# Learning an interface: a minibinder for a DUF6266 protein

The starting design is a 63-residue minibinder, a short strand followed by three helices, that sits against the strands of a DUF6266 family protein from Pedobacter panaciterrae. None of these binders has been made or tested; all structures and binding effects are computed predictions.

Target sequence: MVYSRGHVVTPDGIQISSAEGKITFTWLPQKQSTYCQFTDLASFLVYNPEKERAVISQGKVNRYAQNFAMEIPADHLGDTVHYYISFASANGKLQGDSLYVGEKRWGNALYFAIYGRKKH

Starting binder: NYEEVDLKDLLKEAGGMSEEEAEEMVRLMKIFLKQMKEEGEKEKAPEYFLVLLFFLNILKRNQ

Predicted structure:
């Protein structure tokens, strides 16, 4: 059962990776069509259920970029966070569905060297 | 390059929820994420998909 469905096409092959205090989203190229444009704008949401906080980045890259890196505040070190992506048309009139990308325990090399995989 | 907010405040301001509605949604989201983890990505929970779609409607309002 579908509550609400956007027409803008969701990304193919979405993946996340982390390095140097940033999380990077990558996705595969998709052919342009009525609901899938190179200029569609990406929105990213990173949710921390432990702290009940979201980190949001919107409108910085389009579908054609195929990648985006964003910083995650140090408050989230050691917590598992959840990642979401969506696209919307560049003019803002059309919205796509959200896609749950996955989860990852957030940390960096310095954090794990200091705390041995424990929170401060 | 980012904005950070309490999920409750985001739901109230961008989603138009009352305090009580936003608190319940935050609780449901926590349950949903735990449920997805325990059942793996193979299981679908249509009601929990509605919660995810709601997140992105909120993001649309910020554009």

The binder's strand pairs, backbone to backbone, with target Ala54 and Ile56. Its second helix rests against target Tyr47, Pro49 and Glu52, while leucines on its third reach target Leu45, Tyr84 and other residues. Every mutation below is in the binder, and each variant is compared with its parent, the best design so far.

## 1. Asn1→Phe + Glu3→Ala + Leu50→Arg

Asn1 hydrogen-bonds to target Ser57 and Glu71, Glu3 pairs with target Ile56, and Leu50 touches target Tyr3. Which should bind more tightly, variant or parent?

The parent, by prediction. The variant cannot be placed reliably on the target, so its contacts offer no explanation.

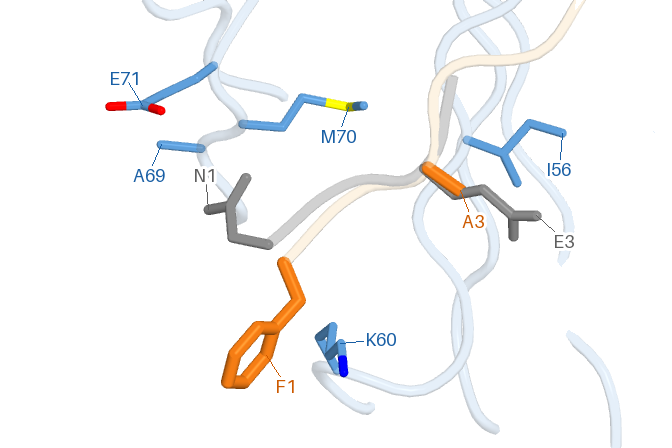
Asn1→Phe and Glu3→Ala with target Ile56, Met70 and Glu71; old side chains are gray, new ones orange and target residues blue. The close-ups each come from a single predicted structure, whose polar contacts are dashed; the discussion ignores those that don't recur across predictions.

## 2. Glu4→Met + Val5→Phe + Leu50→Val + Gln63→Asn

Glu4 forms a salt bridge with target Arg53, and Val5 pairs with target Ala54. Leu50 meets target Tyr3, while Gln63 grazes target Ser43 and Gln58. Is this variant weaker or stronger?

It is predicted to be weaker. Its position on the target is uncertain, and none of the four mutations can be singled out.

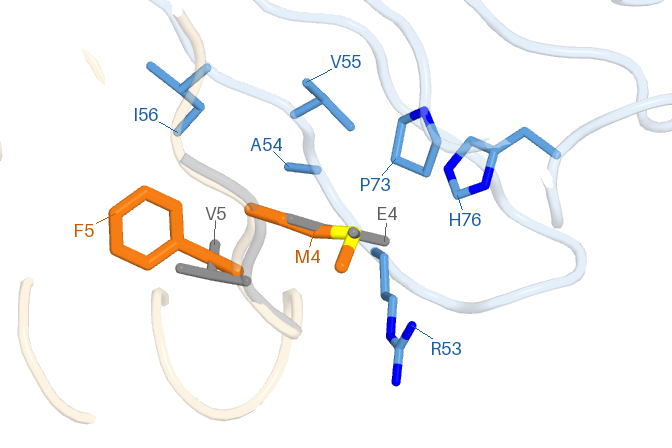
Glu4→Met and Val5→Phe with target Arg53, Ala54, Val55 and Pro73.

## 3. Glu4→Tyr + Leu56→Asn + Leu59→Lys

Glu4 lies against target Arg53, Val55 and Pro73, Leu56 against target Ser98, and Leu59 against target Leu45, Ile56 and Gln58. What is your verdict: tighter, looser or the same?

Far looser, as modelled, with no dependable pose. Making two leucines polar together may deprive the third helix of useful nonpolar surface, though the new tyrosine could also matter.

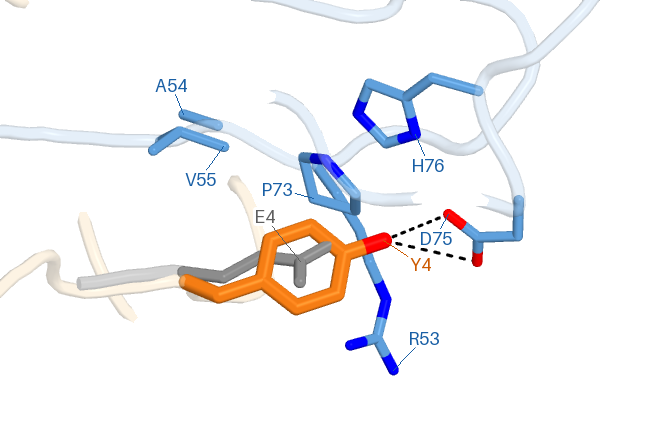
Glu4→Tyr with target Arg53, Val55, Pro73 and His76.

## 4. Val5→Glu + Lys30→Val + Leu33→His + Leu59→Val

Val5 pairs with target Ala54, and Lys30 makes a salt bridge to target Glu52. Leu33 covers target Tyr47, Pro49 and His82, and Leu59 touches target Leu45 and Ile56. Does the variant or the parent hold on better?

The parent, by a large predicted margin. The variant finds no clear seat, perhaps because the second helix gives up both a charge pair and a nonpolar side chain.

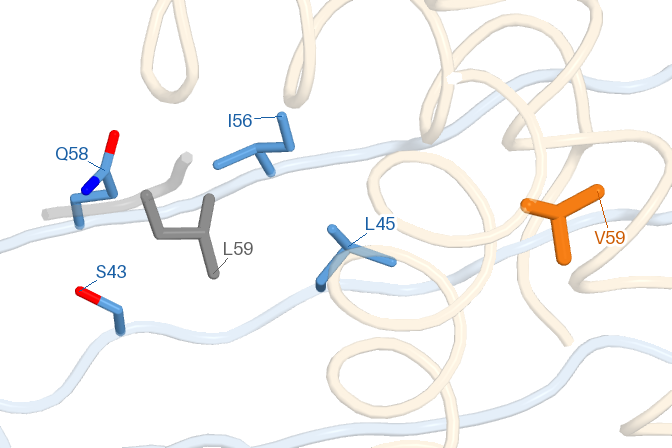
Leu59→Val, overlaid on the parent's pose, with target Leu45, Ile56 and Gln58.

## 5. Tyr2→Leu + Leu7→Glu + Met36→Trp + Lys60→Leu

Tyr2 rests on target Val55, Glu71 and Pro73. Leu7 touches target Tyr47 and shares a backbone hydrogen bond with target Glu52. Met36 has no lasting contact, and Lys60 meets target Gln95. Weaker or stronger?

Much weaker in the prediction, and without a trustworthy placement. Glu7 might be repelled by target Glu52, but its effect is not isolated.

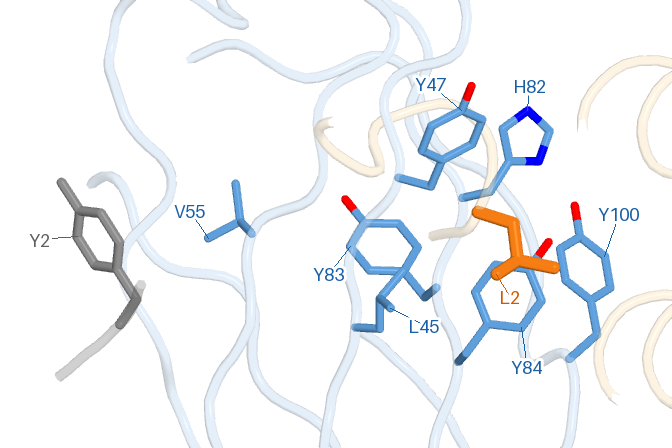
Tyr2→Leu, overlaid on the parent's pose, with target Leu45, Tyr47, Val55 and Tyr84.

## 6. Val5→Ala + Asp6→Glu + Phe55→Tyr + Gln63→Asp

Val5 pairs with target Ala54, and Asp6 forms a salt bridge with target Arg53. Phe55 has no regular partner, and Gln63 only brushes target Ser43 and Gln58. Tighter, looser or unchanged?

Computed binding is much looser. No reliable pose shows why, but chemically modest substitutions can evidently be costly together.

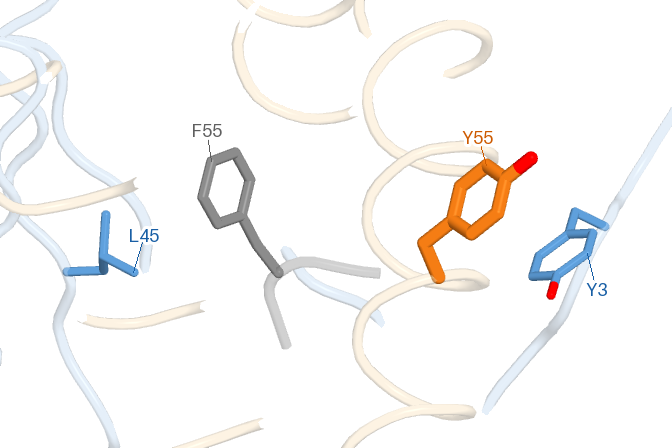
Phe55→Tyr, overlaid on the parent's pose, with target Tyr3 and Leu45.

## 7. Leu7→Val + Leu50→Met + Leu53→Glu + Leu59→Lys

In order, these leucines touch target Tyr47, Tyr3, Asp97 and the patch around Ile56. Which binds more tightly, this variant or its parent?

Neither; the predictions are about equal, and the parent stays. The binder shifts, and Val7 keeps the old contacts while adding packing against target Glu52 and Arg53. Glu53 meets target Ser98, Met50 just reaches it, and Lys59 has no stable contact. The salt bridge from Asp6 to target Arg53 also goes, so gains and losses may cancel.

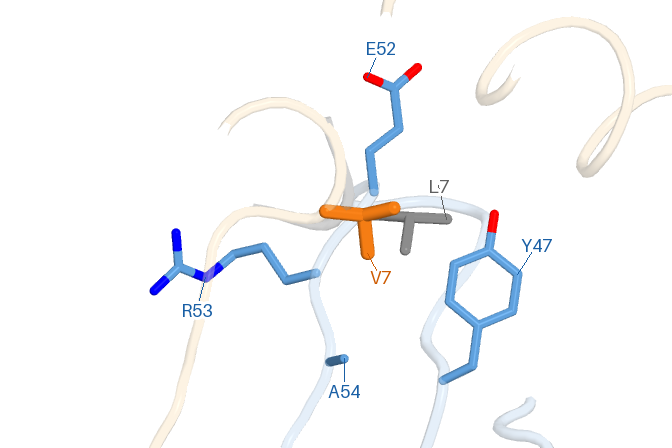
Leu7→Val with target Tyr47, Glu52, Arg53 and Ala54.

## 8. Tyr2→Leu + Leu50→Phe + Leu53→Ile

Tyr2 sits on target Val55, Glu71 and Pro73, Leu50 on target Tyr3, and Leu53 on target Asp97. Does binding weaken or strengthen?

It is expected to weaken, and the pose is unresolved. Both variants containing Tyr2→Leu fall behind, which suggests that the aromatic ring is useful, although neither changes it alone.

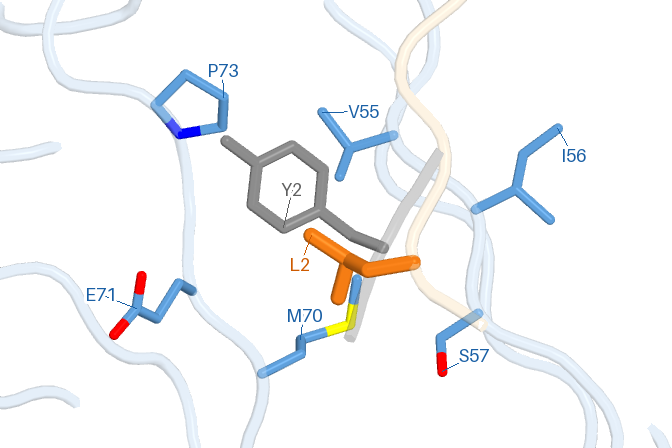
Tyr2→Leu with target Val55, Met70, Glu71 and Pro73.

## 9. Leu7→Val + Pro46→Val + Leu50→Met

Leu7 contacts target Tyr47 and Glu52, Pro46 has no consistent partner, and Leu50 touches target Tyr3. Your verdict: tighter, looser or the same?

Far tighter, by prediction, and all three mutations pass into a new parent. The binder shifts so that Met50 lies across target Leu45, Tyr47 and Tyr84, with Val46 also against that last tyrosine. Val7 packs against target Tyr47, Glu52 and Arg53, and Lys8 gains a salt bridge to target Glu52.

Variant 7 also has Val7 and Met50, so that pair does not guarantee a gain. Replacing proline, which restricts the backbone, may let the third helix settle onto the nonpolar patch; keeping Leu53 and Leu59 may also help.

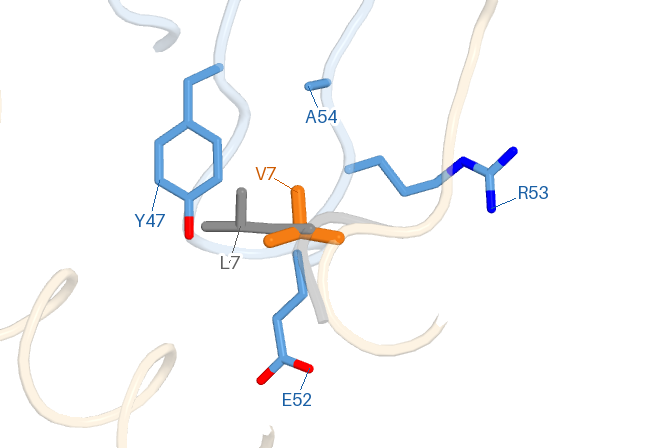
Leu7→Val with target Tyr47, Glu52, Arg53 and Ala54.

## 10. Asn1→Gln + Asp6→Ser + Glu47→Lys + Asn57→Tyr

In the new parent, Asn1 contacts target Ser57, Ala69 and Met70, and Asp6 skims target Glu52 and Arg53. Glu47's backbone hydrogen-bonds to target Ser98, while Asn57 touches target Ile56 and hydrogen-bonds to target Gln58. Weaker or stronger?

Much weaker, as computed. The pose moves, Gln1 keeps only its bond to target Ser57, Lys47 meets target Tyr100, and Tyr57 retains only target Ile56. Lys8 also loses its salt bridge, so a poorer fit near the binder's N-terminus is a plausible cause.

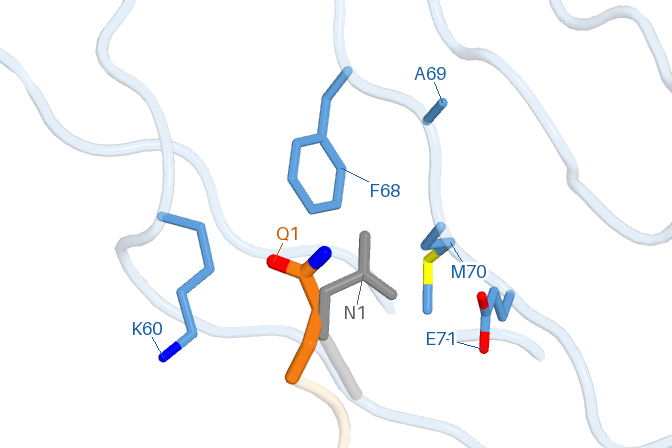
Asn1→Gln with target Lys60, Phe68, Ala69 and Met70.

## 11. Leu33→Val + Leu52→Thr + Leu53→Met + Phe54→Ile

Leu33 covers target Tyr47, Pro49 and His82, Leu52 has no persistent contact, and Leu53 touches target Leu45. Phe54 spreads over a target patch including Ser43, Leu45, Ile56 and Gln58. Which is the tighter binder, parent or variant?

The prediction strongly favors the parent. In a shifted pose, Val33 reaches only target Pro49, Thr52 grazes target Tyr84 and Tyr100, and Met53 and Ile54 disengage. Lost packing on two helices probably contributes.

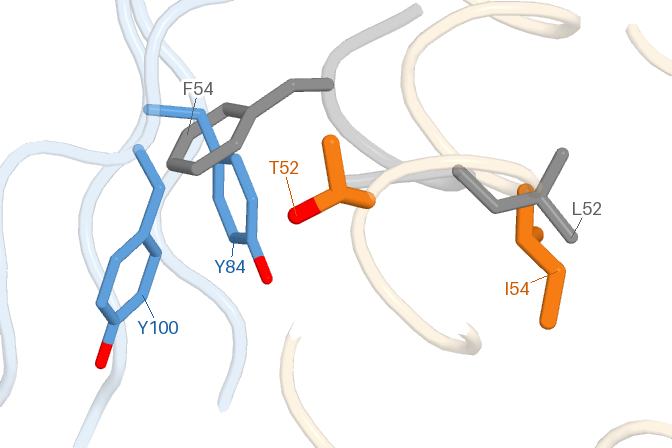
Phe54→Ile and Leu52→Thr with target Tyr84 and Tyr100, the parent overlaid on the variant's pose.

## 12. Glu4→His + Glu47→Lys + Phe54→Leu + Asn57→Tyr

Glu4 forms a salt bridge with target Arg53 but lies near the like charge of target Asp75. Glu47 bonds through its backbone to target Ser98, and Phe54 and Asn57 both contact target Ile56 and Gln58. Is the variant weaker or stronger?

It is predicted to be stronger and becomes the parent, with all four mutations kept. As the pose adjusts, His4 rests on target Val55 and Pro73 and hydrogen-bonds to the backbone of target Glu71, a bond Tyr2 also gains. Lys47 meets target Val101, Leu54 touches target Ser43, Gln58 and Tyr84, and Tyr57 lies against target Ile56 and Gln58.

Lys47 and Tyr57 also occur in variant 10, so their context matters. The new hydrogen bonds and relief of charge repulsion may outweigh the lost salt bridge.

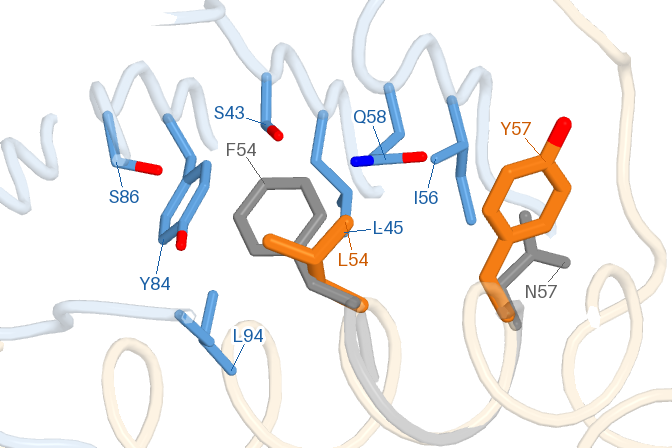
Phe54→Leu and Asn57→Tyr with target Ser43, Ile56, Gln58 and Tyr84.

## 13. Glu3→Leu + Asp6→Glu + Leu10→Lys + Lys30→Ile

Glu3 pairs with target Ile56, which Leu10 lightly brushes. Asp6 skims target Glu52 and Arg53, and Lys30 leans on target Glu50. Tighter, looser or the same?

Far looser in the model, with no settled pose. Removing a positive charge beside acidic target residues while adding one near a nonpolar residue could be responsible.

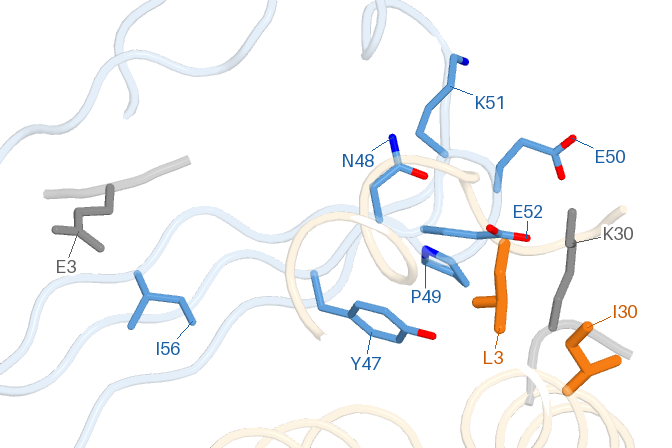
Lys30→Ile and Glu3→Leu, overlaid on the parent's pose, with target Pro49, Glu50, Glu52 and Ile56.

## 14. Tyr2→Phe + His4→Phe + Tyr57→Gln

Tyr2 and His4 both hydrogen-bond to the backbone of target Glu71, and Tyr57 covers target Ile56 and Gln58. Set the variant beside its parent: which binds more tightly?

The parent, by a wide computed margin. Both phenylalanines still touch target Val55 and Glu71, but their side chains cannot form those hydrogen bonds. Gln57 keeps only target Ile56. The rings' polar groups probably matter, though the smaller residue at position 57 may share the blame.

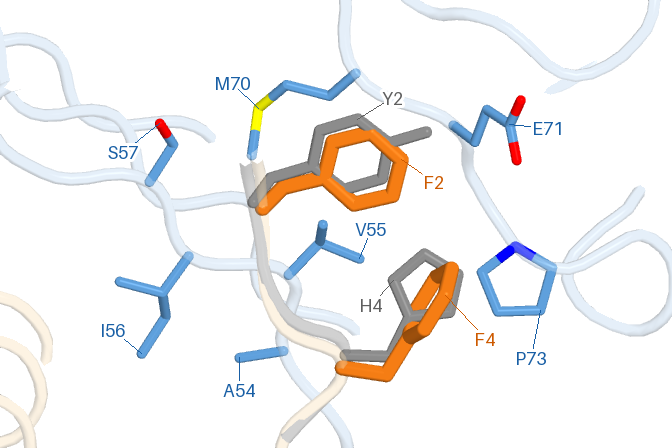
Tyr2→Phe and His4→Phe with target Val55, Met70, Glu71 and Pro73.

## 15. Glu3→Phe + Lys30→Val + Met50→Gln + Tyr57→Leu

Glu3 and Tyr57 contact target Ile56, and Lys30 touches target Glu50. Met50 nestles among target Leu45, Tyr47, His82, Tyr83 and Tyr84. Weaker or stronger?

Predicted binding is much weaker, and the placement is unreliable. Glutamine is close to methionine in size, but its polar amide probably suits this largely nonpolar patch poorly. The other mutations may add to the loss.

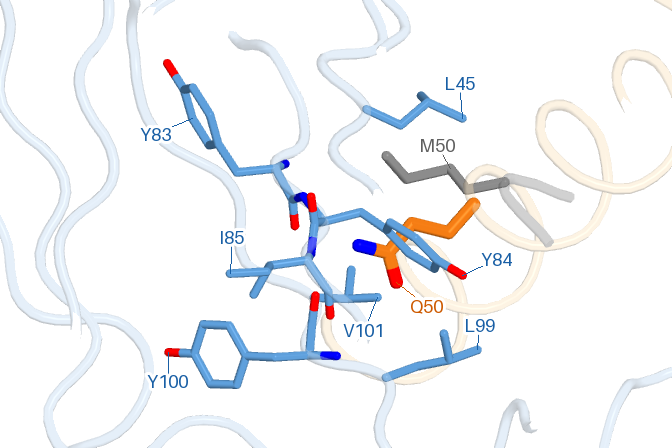
Met50→Gln, overlaid on the parent's pose, with target Leu45, Tyr83 and Tyr84.

## 16. Asn1→Asp + Glu3→Met + Val7→Trp

Asn1 contacts target Ser57, Lys60 and Phe68, Glu3 pairs with target Ile56, and Val7 fits against target Tyr47, Glu52 and Arg53. Would you call this tighter, looser or unchanged?

Much looser, by prediction. Tryptophan may be too bulky beside the paired strands, but no credible pose is available to check that.

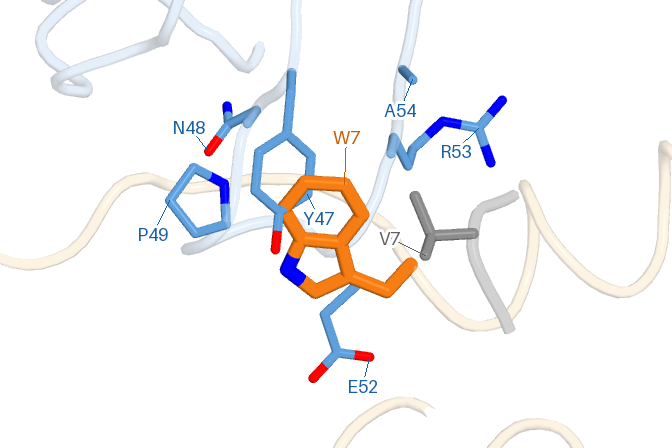
Val7→Trp, overlaid on the parent's pose, with target Tyr47, Glu52 and Arg53.

## 17. Glu3→Thr + Glu39→Ser + Glu43→Asp

Glu3 pairs with target Ile56, Glu39 sits near the like charge of target Glu103, and Glu43 grazes target Val101. Which holds the target more tightly, variant or parent?

Neither; they are modelled as roughly equivalent, and the parent stays. Thr3 keeps the backbone pairing, Asp43 still grazes target Val101, and Ser39 has no lasting contact. Removing the like-charge pair brings no net gain, suggesting it costs little.

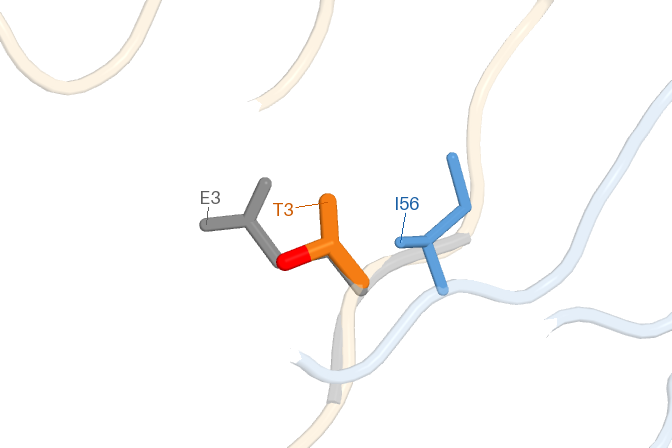
Glu3→Thr with target Ile56.

## 18. Asp6→Asn + Val46→Ile + Val51→Phe

Asp6 skims target Glu52 and Arg53, Val46 touches target Tyr47 and His82, and Val51 meets target Tyr84 and Leu99. Weaker or stronger?

Neither, as far as the prediction can tell, so the parent is kept. Asn6 remains peripheral, Ile46 adds target Tyr100, and Phe51 loses target Leu99. Arg61 also loses a hydrogen bond to target Gln58, and these changes may balance.

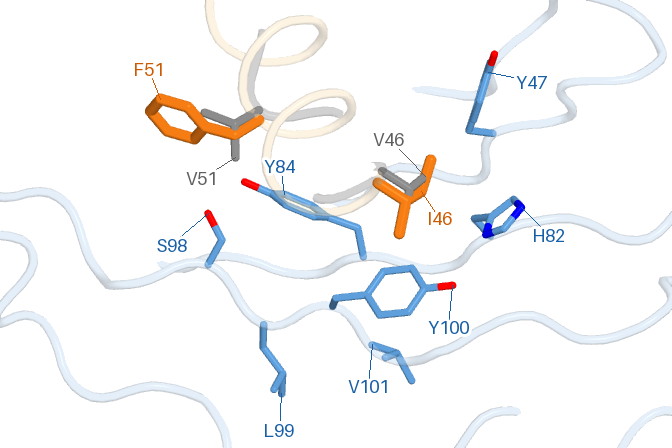
Val46→Ile and Val51→Phe with target Tyr47, His82, Tyr84, Leu99 and Tyr100.

## What this target wants from a binder

The best design is variant 12, predicted to bind far better than the start, with a confidently modelled interface. It carries Glu4→His + Leu7→Val + Pro46→Val + Glu47→Lys + Leu50→Met + Phe54→Leu + Asn57→Tyr.

Final binder: NYEHVDVKDLLKEAGGMSEEEAEEMVRLMKIFLKQMKEEGEKEKAVKYFMVLLLFLYILKRNQ

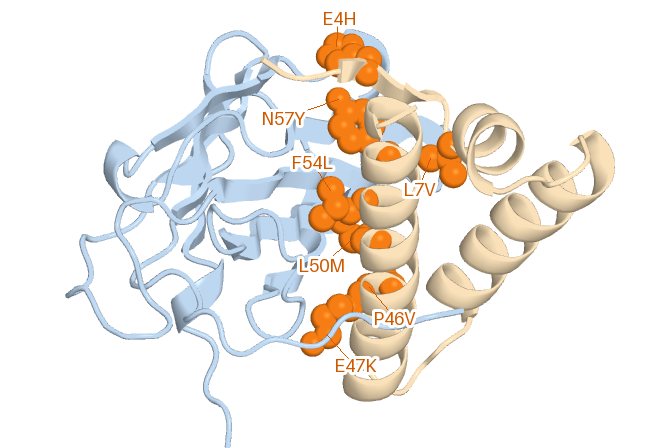
The final complex, with the target pale blue, the binder pale orange and side chains that differ from the start as orange spheres.

Along the target's strand edge, the predictions favor backbone pairing from binder positions 3, 5 and 7 to target Ile56, Ala54 and Glu52. They favor a compact valine at 7, and rings that can hydrogen-bond at 2 and 4, where tyrosine and histidine reach the backbone of target Glu71.

Across target Leu45, Tyr47, His82 and Tyr84, they favor nonpolar helical side chains: a flexible Met50 at the center, supported by Leu33, Val46, Leu53 and Leu54. At the margins, binder Tyr57 covers target Ile56 and Gln58, while binder Lys30 and Lys34 complement target Glu50.

The predictions disfavor combinations that put polarity at binder position 50, charge or great bulk at 7, or side chains unable to hydrogen-bond at 2 and 4. Because the mutations always come in groups, each of these preferences remains an inference.